Side-chain swaps in a nanobody against a Maritalea DUF4180 protein

The target was a DUF4180 domain-containing protein from Maritalea.

Target sequence: MTASDQIYAVPADHPPMAKVGDFMDHIGNAGYEGKTILVLPKSAIDPTFFDLRSGLAGEVTQKLVNYHLKCAIIGDFEAEIKQSNALRDYIYECNRGDYIQFVAHEDEIKL

Starting nanobody, numbered sequentially along the chain: EVQLVESGGGVVQPGGSLRLSCVASRIISSLGGMAWYRQTPGNQRDWLATIIRIGSKDYADSVKGRFTVSRDNAKNTVYLQMNSLRPEDTALYYCRDVFFGYWGQGTLVTVSS

Structure prediction before any mutation:
């Protein structure tokens, strides 16, 4: 269970973020507030993020590392995983690491 | 940080083969996933193939059956084997780290009679 005082959470009704710049607003604010974990609901993330061919997920992760932030994406990824073996394996590798996680609920965050 | 260096580009006749390499300058196990792209002048980079460390490989329809991606963890290297090359495969080829988004500098492949 991750300590909640370290979490910067983006609200579920935030417009979908489709470009690295959209994520940077929150990454910057989280860093300024001294937070170490950015929590993003899947509803705030444009489907382009889950298309590995776009490269968006990698760009966002690069910024997270540069800003000393970790990230958890909250949602149901079954449809995306079913349609892409590469995305399934990408999510599996991320969840075994310590930079970005894909979990169904906030209480599953292990960062 | 990760530094990526592509090599193996060159001039080849149609029907020929080339093997491209992408060497990461960082820790061997940090190659969680790599992708290959190519670019012609005035166009966006086109995705070609992805390999994830735990096994999956994926290919664009335009290269399936002709291109094969593979990895050598001991050398921190990912390969793109390109067979049955066509003039339309002429492009600048890039590797990209899937997890952290870093690009290589590119290696030029020219397929011409």
């Amino acid at each position: 269970m991750t300590a909640s005082d370290q979490i910067y959470a983006v609200p579920a009704d935030h417009p979908p973020m489709a470009k690295v710049g959209d994520f940077m607003d929150h990454i910057g604010n989280a860093g300024y507030e001294g937070k170490t974990i950015l929590v993003l609901p899947k509803s705030a993330i444009d489907p382009t993020f889950f298309d590995l061919r776009s490269g968006l997920a990698g760009e966002v992760t690069q910024k997270l590392v540069n800003y000393h932030l970790k990230c958890a994406i909250i949602g149901d990824f079954e449809a995306e995983i079913k349609q892409s073996n590469a995305l399934r394996d990408y999510i599996y590798e991320c969840n075994r690491g310590d930079y970005i996680q894909f979990v169904a609920h906030e209480d599953e965050i292990k960062l | 940080e990760v530094q990526l260096v592509e090599s193996g580009g060159g001039v080849v006749q149609p029907g020929g083969s080339l093997r491209l390499s992408c060497v990461a300058s960082r820790i061997i196990s940090s190659l969680g996933g790599m992708a290959w792209y190519r670019q012609t002048p005035g166009n966006q980079r086109d995705w070609l193939a992805t390999i994830i460390r735990i096994g999956s490989k994926d290919y664009a329809d335009s290269v399936k059956g002709r291109f094969t991606v593979s990895r050598d963890n001991a050398k921190n290297t990912v390969y793109l084997q390109m067979n049955s090359l066509r003039p339309e495969d002429t492009a600048l080829y890039y590797c990209r780290d899937v997890f952290f988004g870093y690009w290589g500098q590119g290696t030029l492949v020219t397929v011409s009679s």

None of these binders was made or assayed; all structures and binding effects are predictions.

The first mutant carried D58E in CDR2, and next to the starting design it was predicted to bind better. Binder D58 had only grazed target A86, whereas E58 rested against it and hydrogen-bonded to target S84 and the backbone of N85 and A86. The extra methylene probably brought the carboxylate within reach of these groups. This mutant became the incumbent, the design on which further swaps were made.

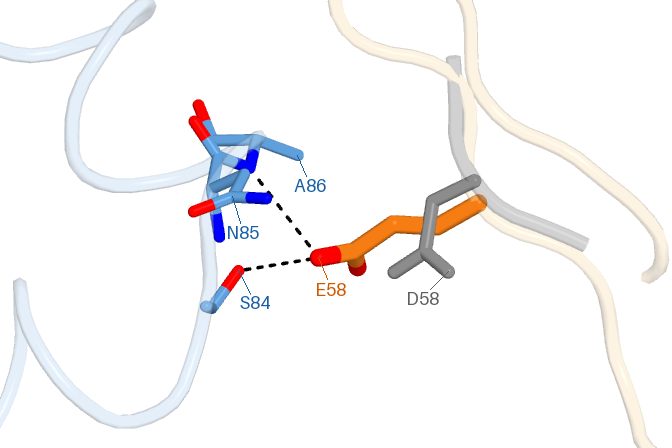
D58E, with the old side chain in gray, the new one in orange and target S84, N85 and A86 in blue. These views use one predicted model apiece and draw its polar contacts as dashes; the text goes by what most predictions agree on, which may be fewer bonds.

In the model, F100Q in CDR3 left the nanobody binding far less tightly. Binder F100 had lain against target T61, V65 and Y99, with its backbone hydrogen-bonded to Q62. The mutant could not be placed reliably on the target, suggesting that a polar amide was a poor substitute for the ring on this largely nonpolar patch.

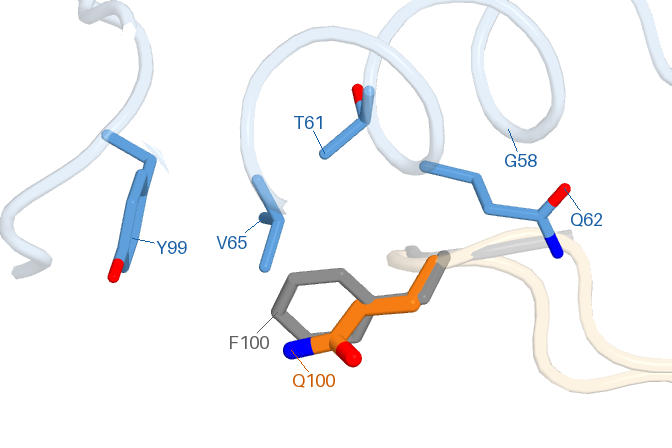
F100Q with target G58, T61, Q62, V65 and Y99.

The computed effect of I52V in CDR2 on binding was negative. Valine touched target A86 and D89 as isoleucine had, but the backbone of binder S56 lost its hydrogen bond to D89. The larger isoleucine may have helped to hold the loop in position for that bond.

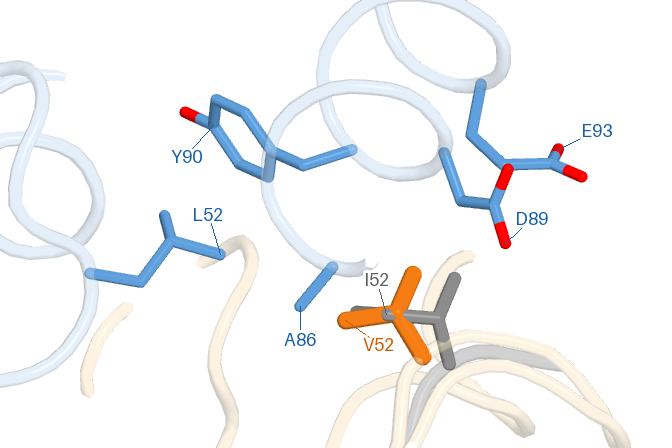
I52V with target L52, A86, D89, Y90 and E93.

With Y102G in CDR3, the complex was predicted to be less tight than the incumbent's. The tyrosine had leaned on target Q62, which glycine scarcely reached. Binder I54 gained a contact with target E93, apparently too little to offset the missing ring or the added flexibility of glycine.

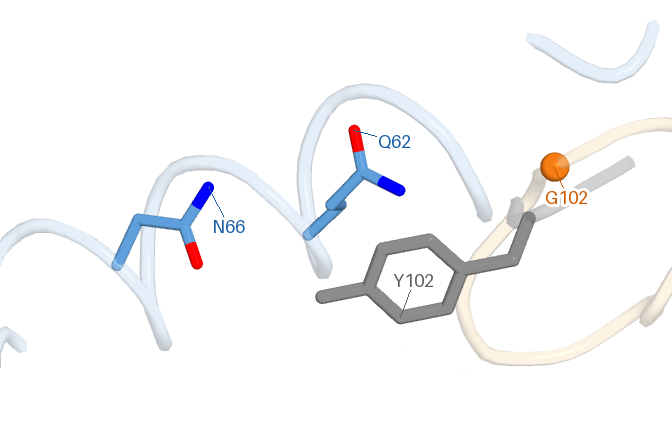
Y102G with target Q62 and N66.

Next to the incumbent, the Y102R mutant was predicted to bind far worse. Arginine hydrogen-bonded to target Q62 where tyrosine had packed against it. A ring may suit that spot better than a flexible, charged chain, although the contacts did not explain the size of the loss.

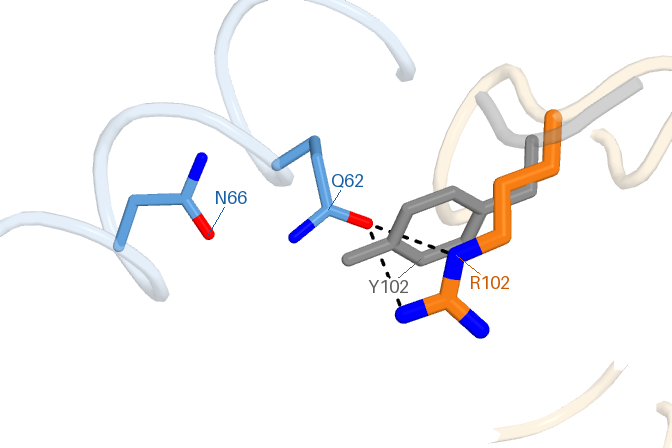
Y102R with target Q62 and N66.

R96Q in CDR3 was expected to leave the nanobody binding about as tightly. Binder R96 had formed a salt bridge with target E59 and touched target G55; glutamine only brushed both. A new hydrogen bond from the backbone of binder G101 to target Q62 may have compensated. The incumbent kept R96.

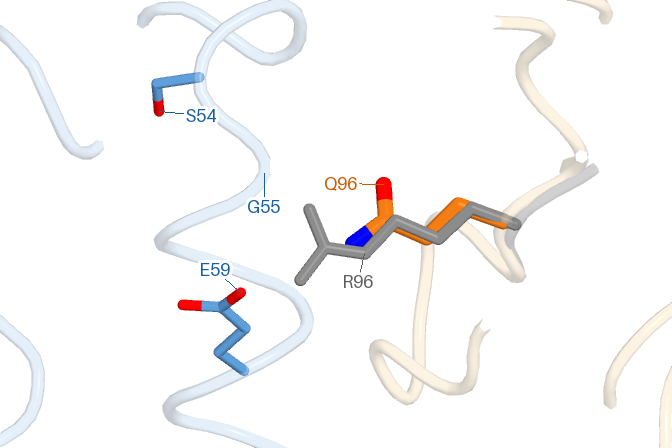
R96Q with target S54, G55 and E59.

The predicted effect of F100N was strongly negative. The swap removed the ring that had covered target T61, V65 and Y99, and no dependable binding mode emerged. As with glutamine, the likely cause was the loss of a broad hydrophobic surface.

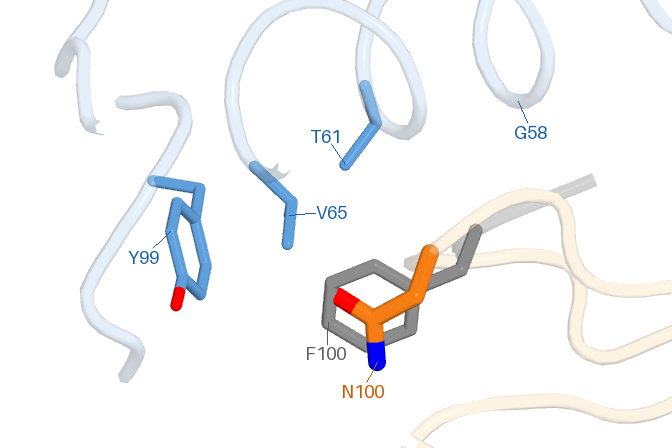
F100N with target G58, T61, V65 and Y99.

The modelled complex with G101I in CDR3 was far weaker than the incumbent's. Binder G101 had sat just at the edge of contact with target G58, E59 and Q62, and the mutant's position on the target was uncertain. A branched side chain may not have fitted there, or the loop may have needed a backbone conformation that favors glycine.

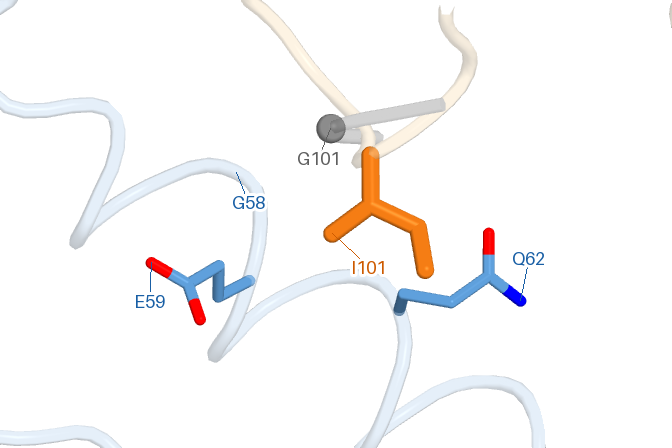
G101I with target G58, E59 and Q62.

Compared with the incumbent, the CDR2 mutant I54L was predicted to bind better. In the incumbent, I54 had contacted target D89 and Y92; leucine kept both and also reached E93. Moving the branch point outward probably let a side chain of the same size fit this helix more closely. The new incumbent carried I54L/D58E.

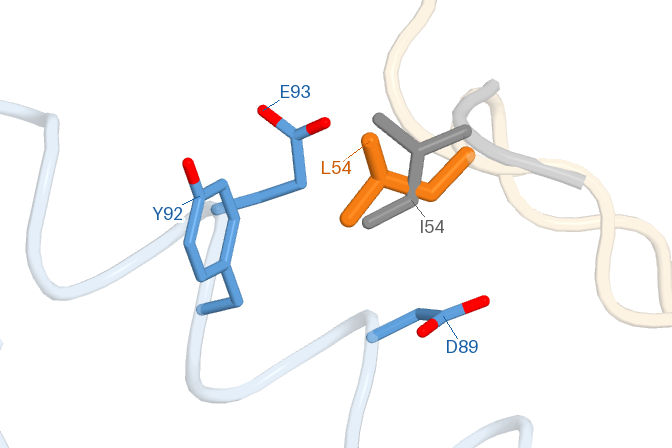
I54L with target D89, Y92 and E93.

By prediction, E58G/Y102N left the nanobody binding much less tightly. Binder E58 had hydrogen-bonded to target S84 and the A86 backbone, and binder Y102 had rested on target Q62. The double mutant found no reliable placement. Losing side-chain contacts in both CDR2 and CDR3 was a plausible cause, but the share of each swap could not be separated.

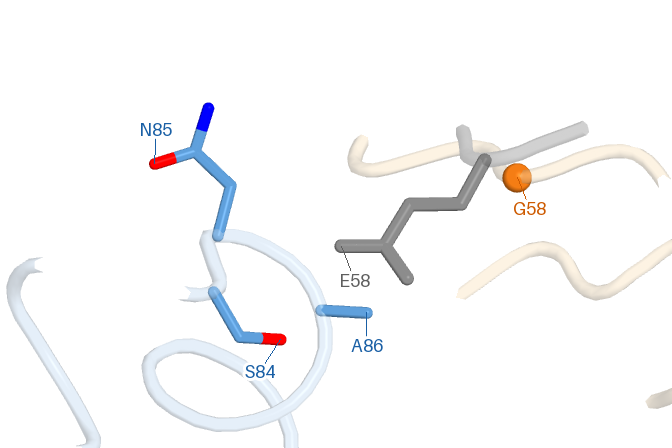
E58G with target S84, N85 and A86.

The modelled effect of G55F in CDR2 was negative. Binder G55 had lightly touched target D89, whereas phenylalanine made no lasting contact with the target. Binder S56 gained packing against D89, but neighboring L54 lost its contacts with target D89, Y92 and E93. Replacing glycine probably reshaped the turn and drew the leucine off the helix.

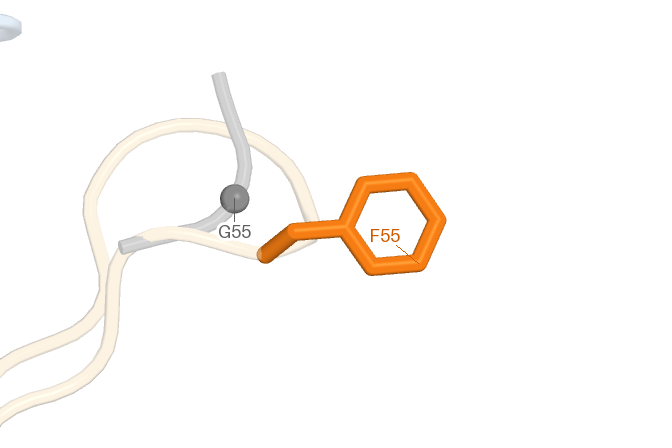
G55F, with no target residue close enough to be drawn.

With V98Y in CDR3, the computed complex was much less tight than the incumbent's. Valine had nestled against target L52 and Y90, and the mutant gave no trustworthy bound structure. The much larger tyrosine presumably overfilled a space suited to a compact nonpolar group.

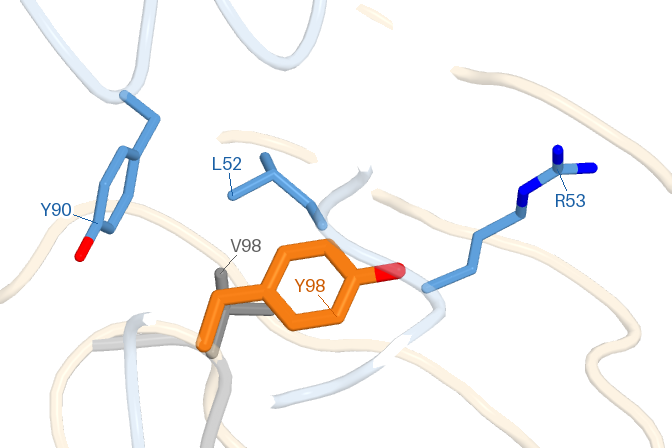
V98Y with target L52, R53 and Y90.

Y102R was tried again, now on the I54L/D58E incumbent, and was predicted to bind worse than that design. Arginine once more replaced the ring's packing on target Q62 with a hydrogen bond, and this time the backbone of binder F100 lost its own bond to Q62. In neither background did the new polar contact appear to make up for the tyrosine.

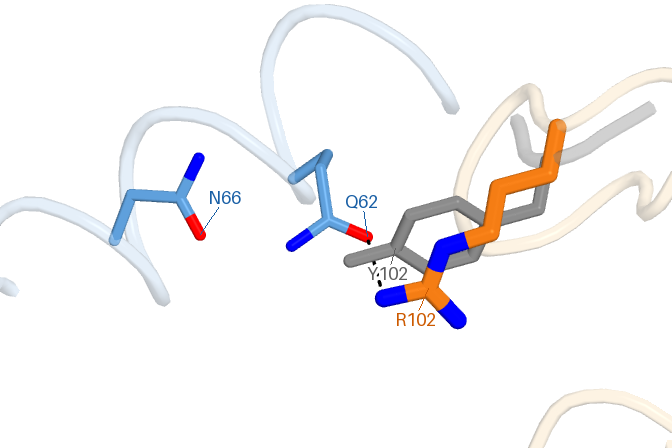
Y102R with target Q62 and N66.

F99W in CDR3 was expected to leave the nanobody binding far less tightly. Binder F99 had fitted against target Y90, E93 and C94, but the mutant could not be positioned with confidence. Aromatic character alone seemed insufficient, perhaps because the indole was too large for the site.

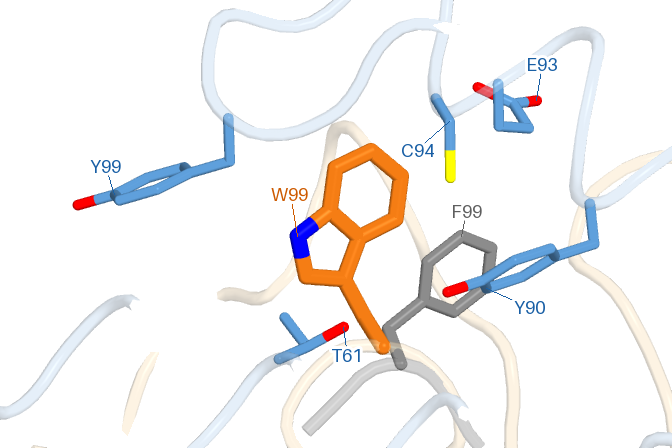
F99W with target T61, Y90, E93, C94 and Y99.

The predicted effect of I28T/G32K in CDR1 was positive. Neither original residue had made steady contact with the target, nor did T28, and K32 only skimmed target E93 and G97. These contacts did not explain the gain. Lysine near the acidic E93 might have helped, as might a change in loop shape, but neither swap was examined alone. Both joined the incumbent.

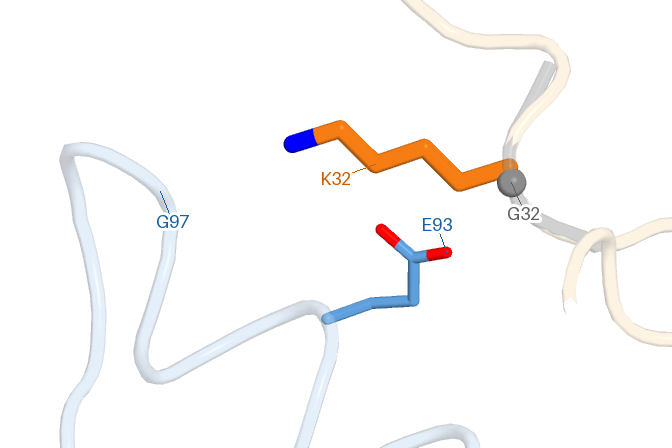
G32K with target E93 and G97.

The complex with R53S in CDR2 was predicted to be about as tight as the incumbent's. The salt bridge from binder R53 to target E93 gave way to a serine hydrogen bond with the same residue, suggesting that a neutral donor could serve in place of a positive charge. The incumbent retained R53.

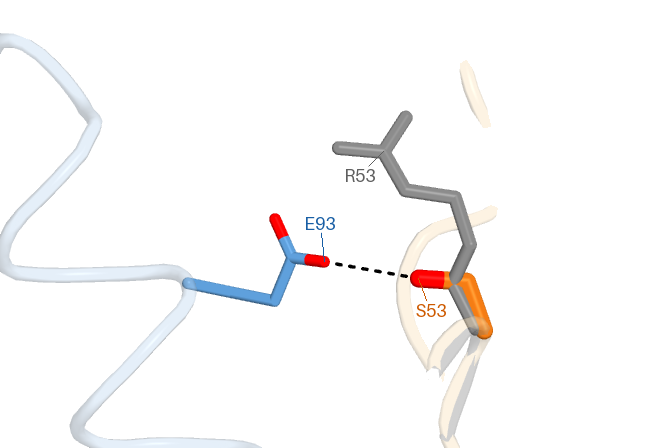
R53S with target E93.

Next to the incumbent, the CDR2 mutant S56N was computed to bind far worse. Binder S56 had touched target N85 and hydrogen-bonded to D89 through both side chain and backbone. Asparagine packed against both residues and kept a side-chain bond, and binder R96 gained a contact with target G55, but the backbone bond to D89 disappeared. The longer side chain may have held the loop away from D89. The same bond had been lost with I52V, which supported its importance.

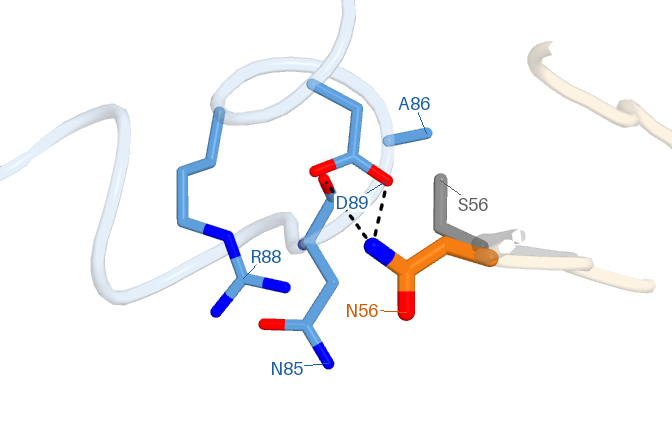
S56N with target N85, A86, R88 and D89.

The best design overall carried I28T/G32K/I54L/D58E. It was predicted to bind far better than the starting nanobody, and its interface was modelled with confidence.

Final sequence: EVQLVESGGGVVQPGGSLRLSCVASRITSSLKGMAWYRQTPGNQRDWLATIIRLGSKEYADSVKGRFTVSRDNAKNTVYLQMNSLRPEDTALYYCRDVFFGYWGQGTLVTVSS

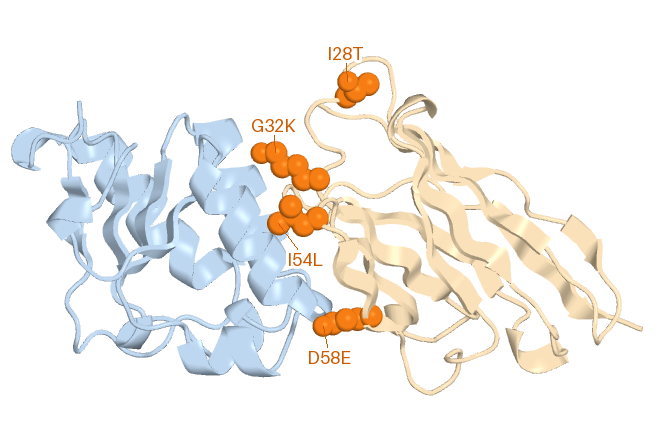
The whole final complex, with the target in pale blue, the binder in pale orange and the side chains that differ from the start as orange spheres.

Taken together, the predictions favored a binder with closely fitted hydrophobic residues in CDR3: a compact V98 against target L52 and Y90, F99 against target Y90, E93 and C94, and F100 against target T61, V65 and Y99. Glycine was preferred at binder position 101, and tyrosine at 102 beside target Q62. In CDR2 they favored aliphatic I52 and L54 along the target helix from A86 to E93, glycine at 55, a small S56 bonded to target D89 through side chain and backbone, and a glutamate at 58 long enough to reach target S84. The CDR1 residues T28 and K32 were favored as a pair.

The salt bridges from binder R53 and R96 each appeared replaceable, while framework Y37 and W47, which contacted target R53, were never varied. The swaps to avoid, according to the predictions, were those that added bulk at binder positions 55, 56, 98, 99 or 101, put a polar amide at 100, shortened I52, or exchanged the ring at 102 for glycine or arginine.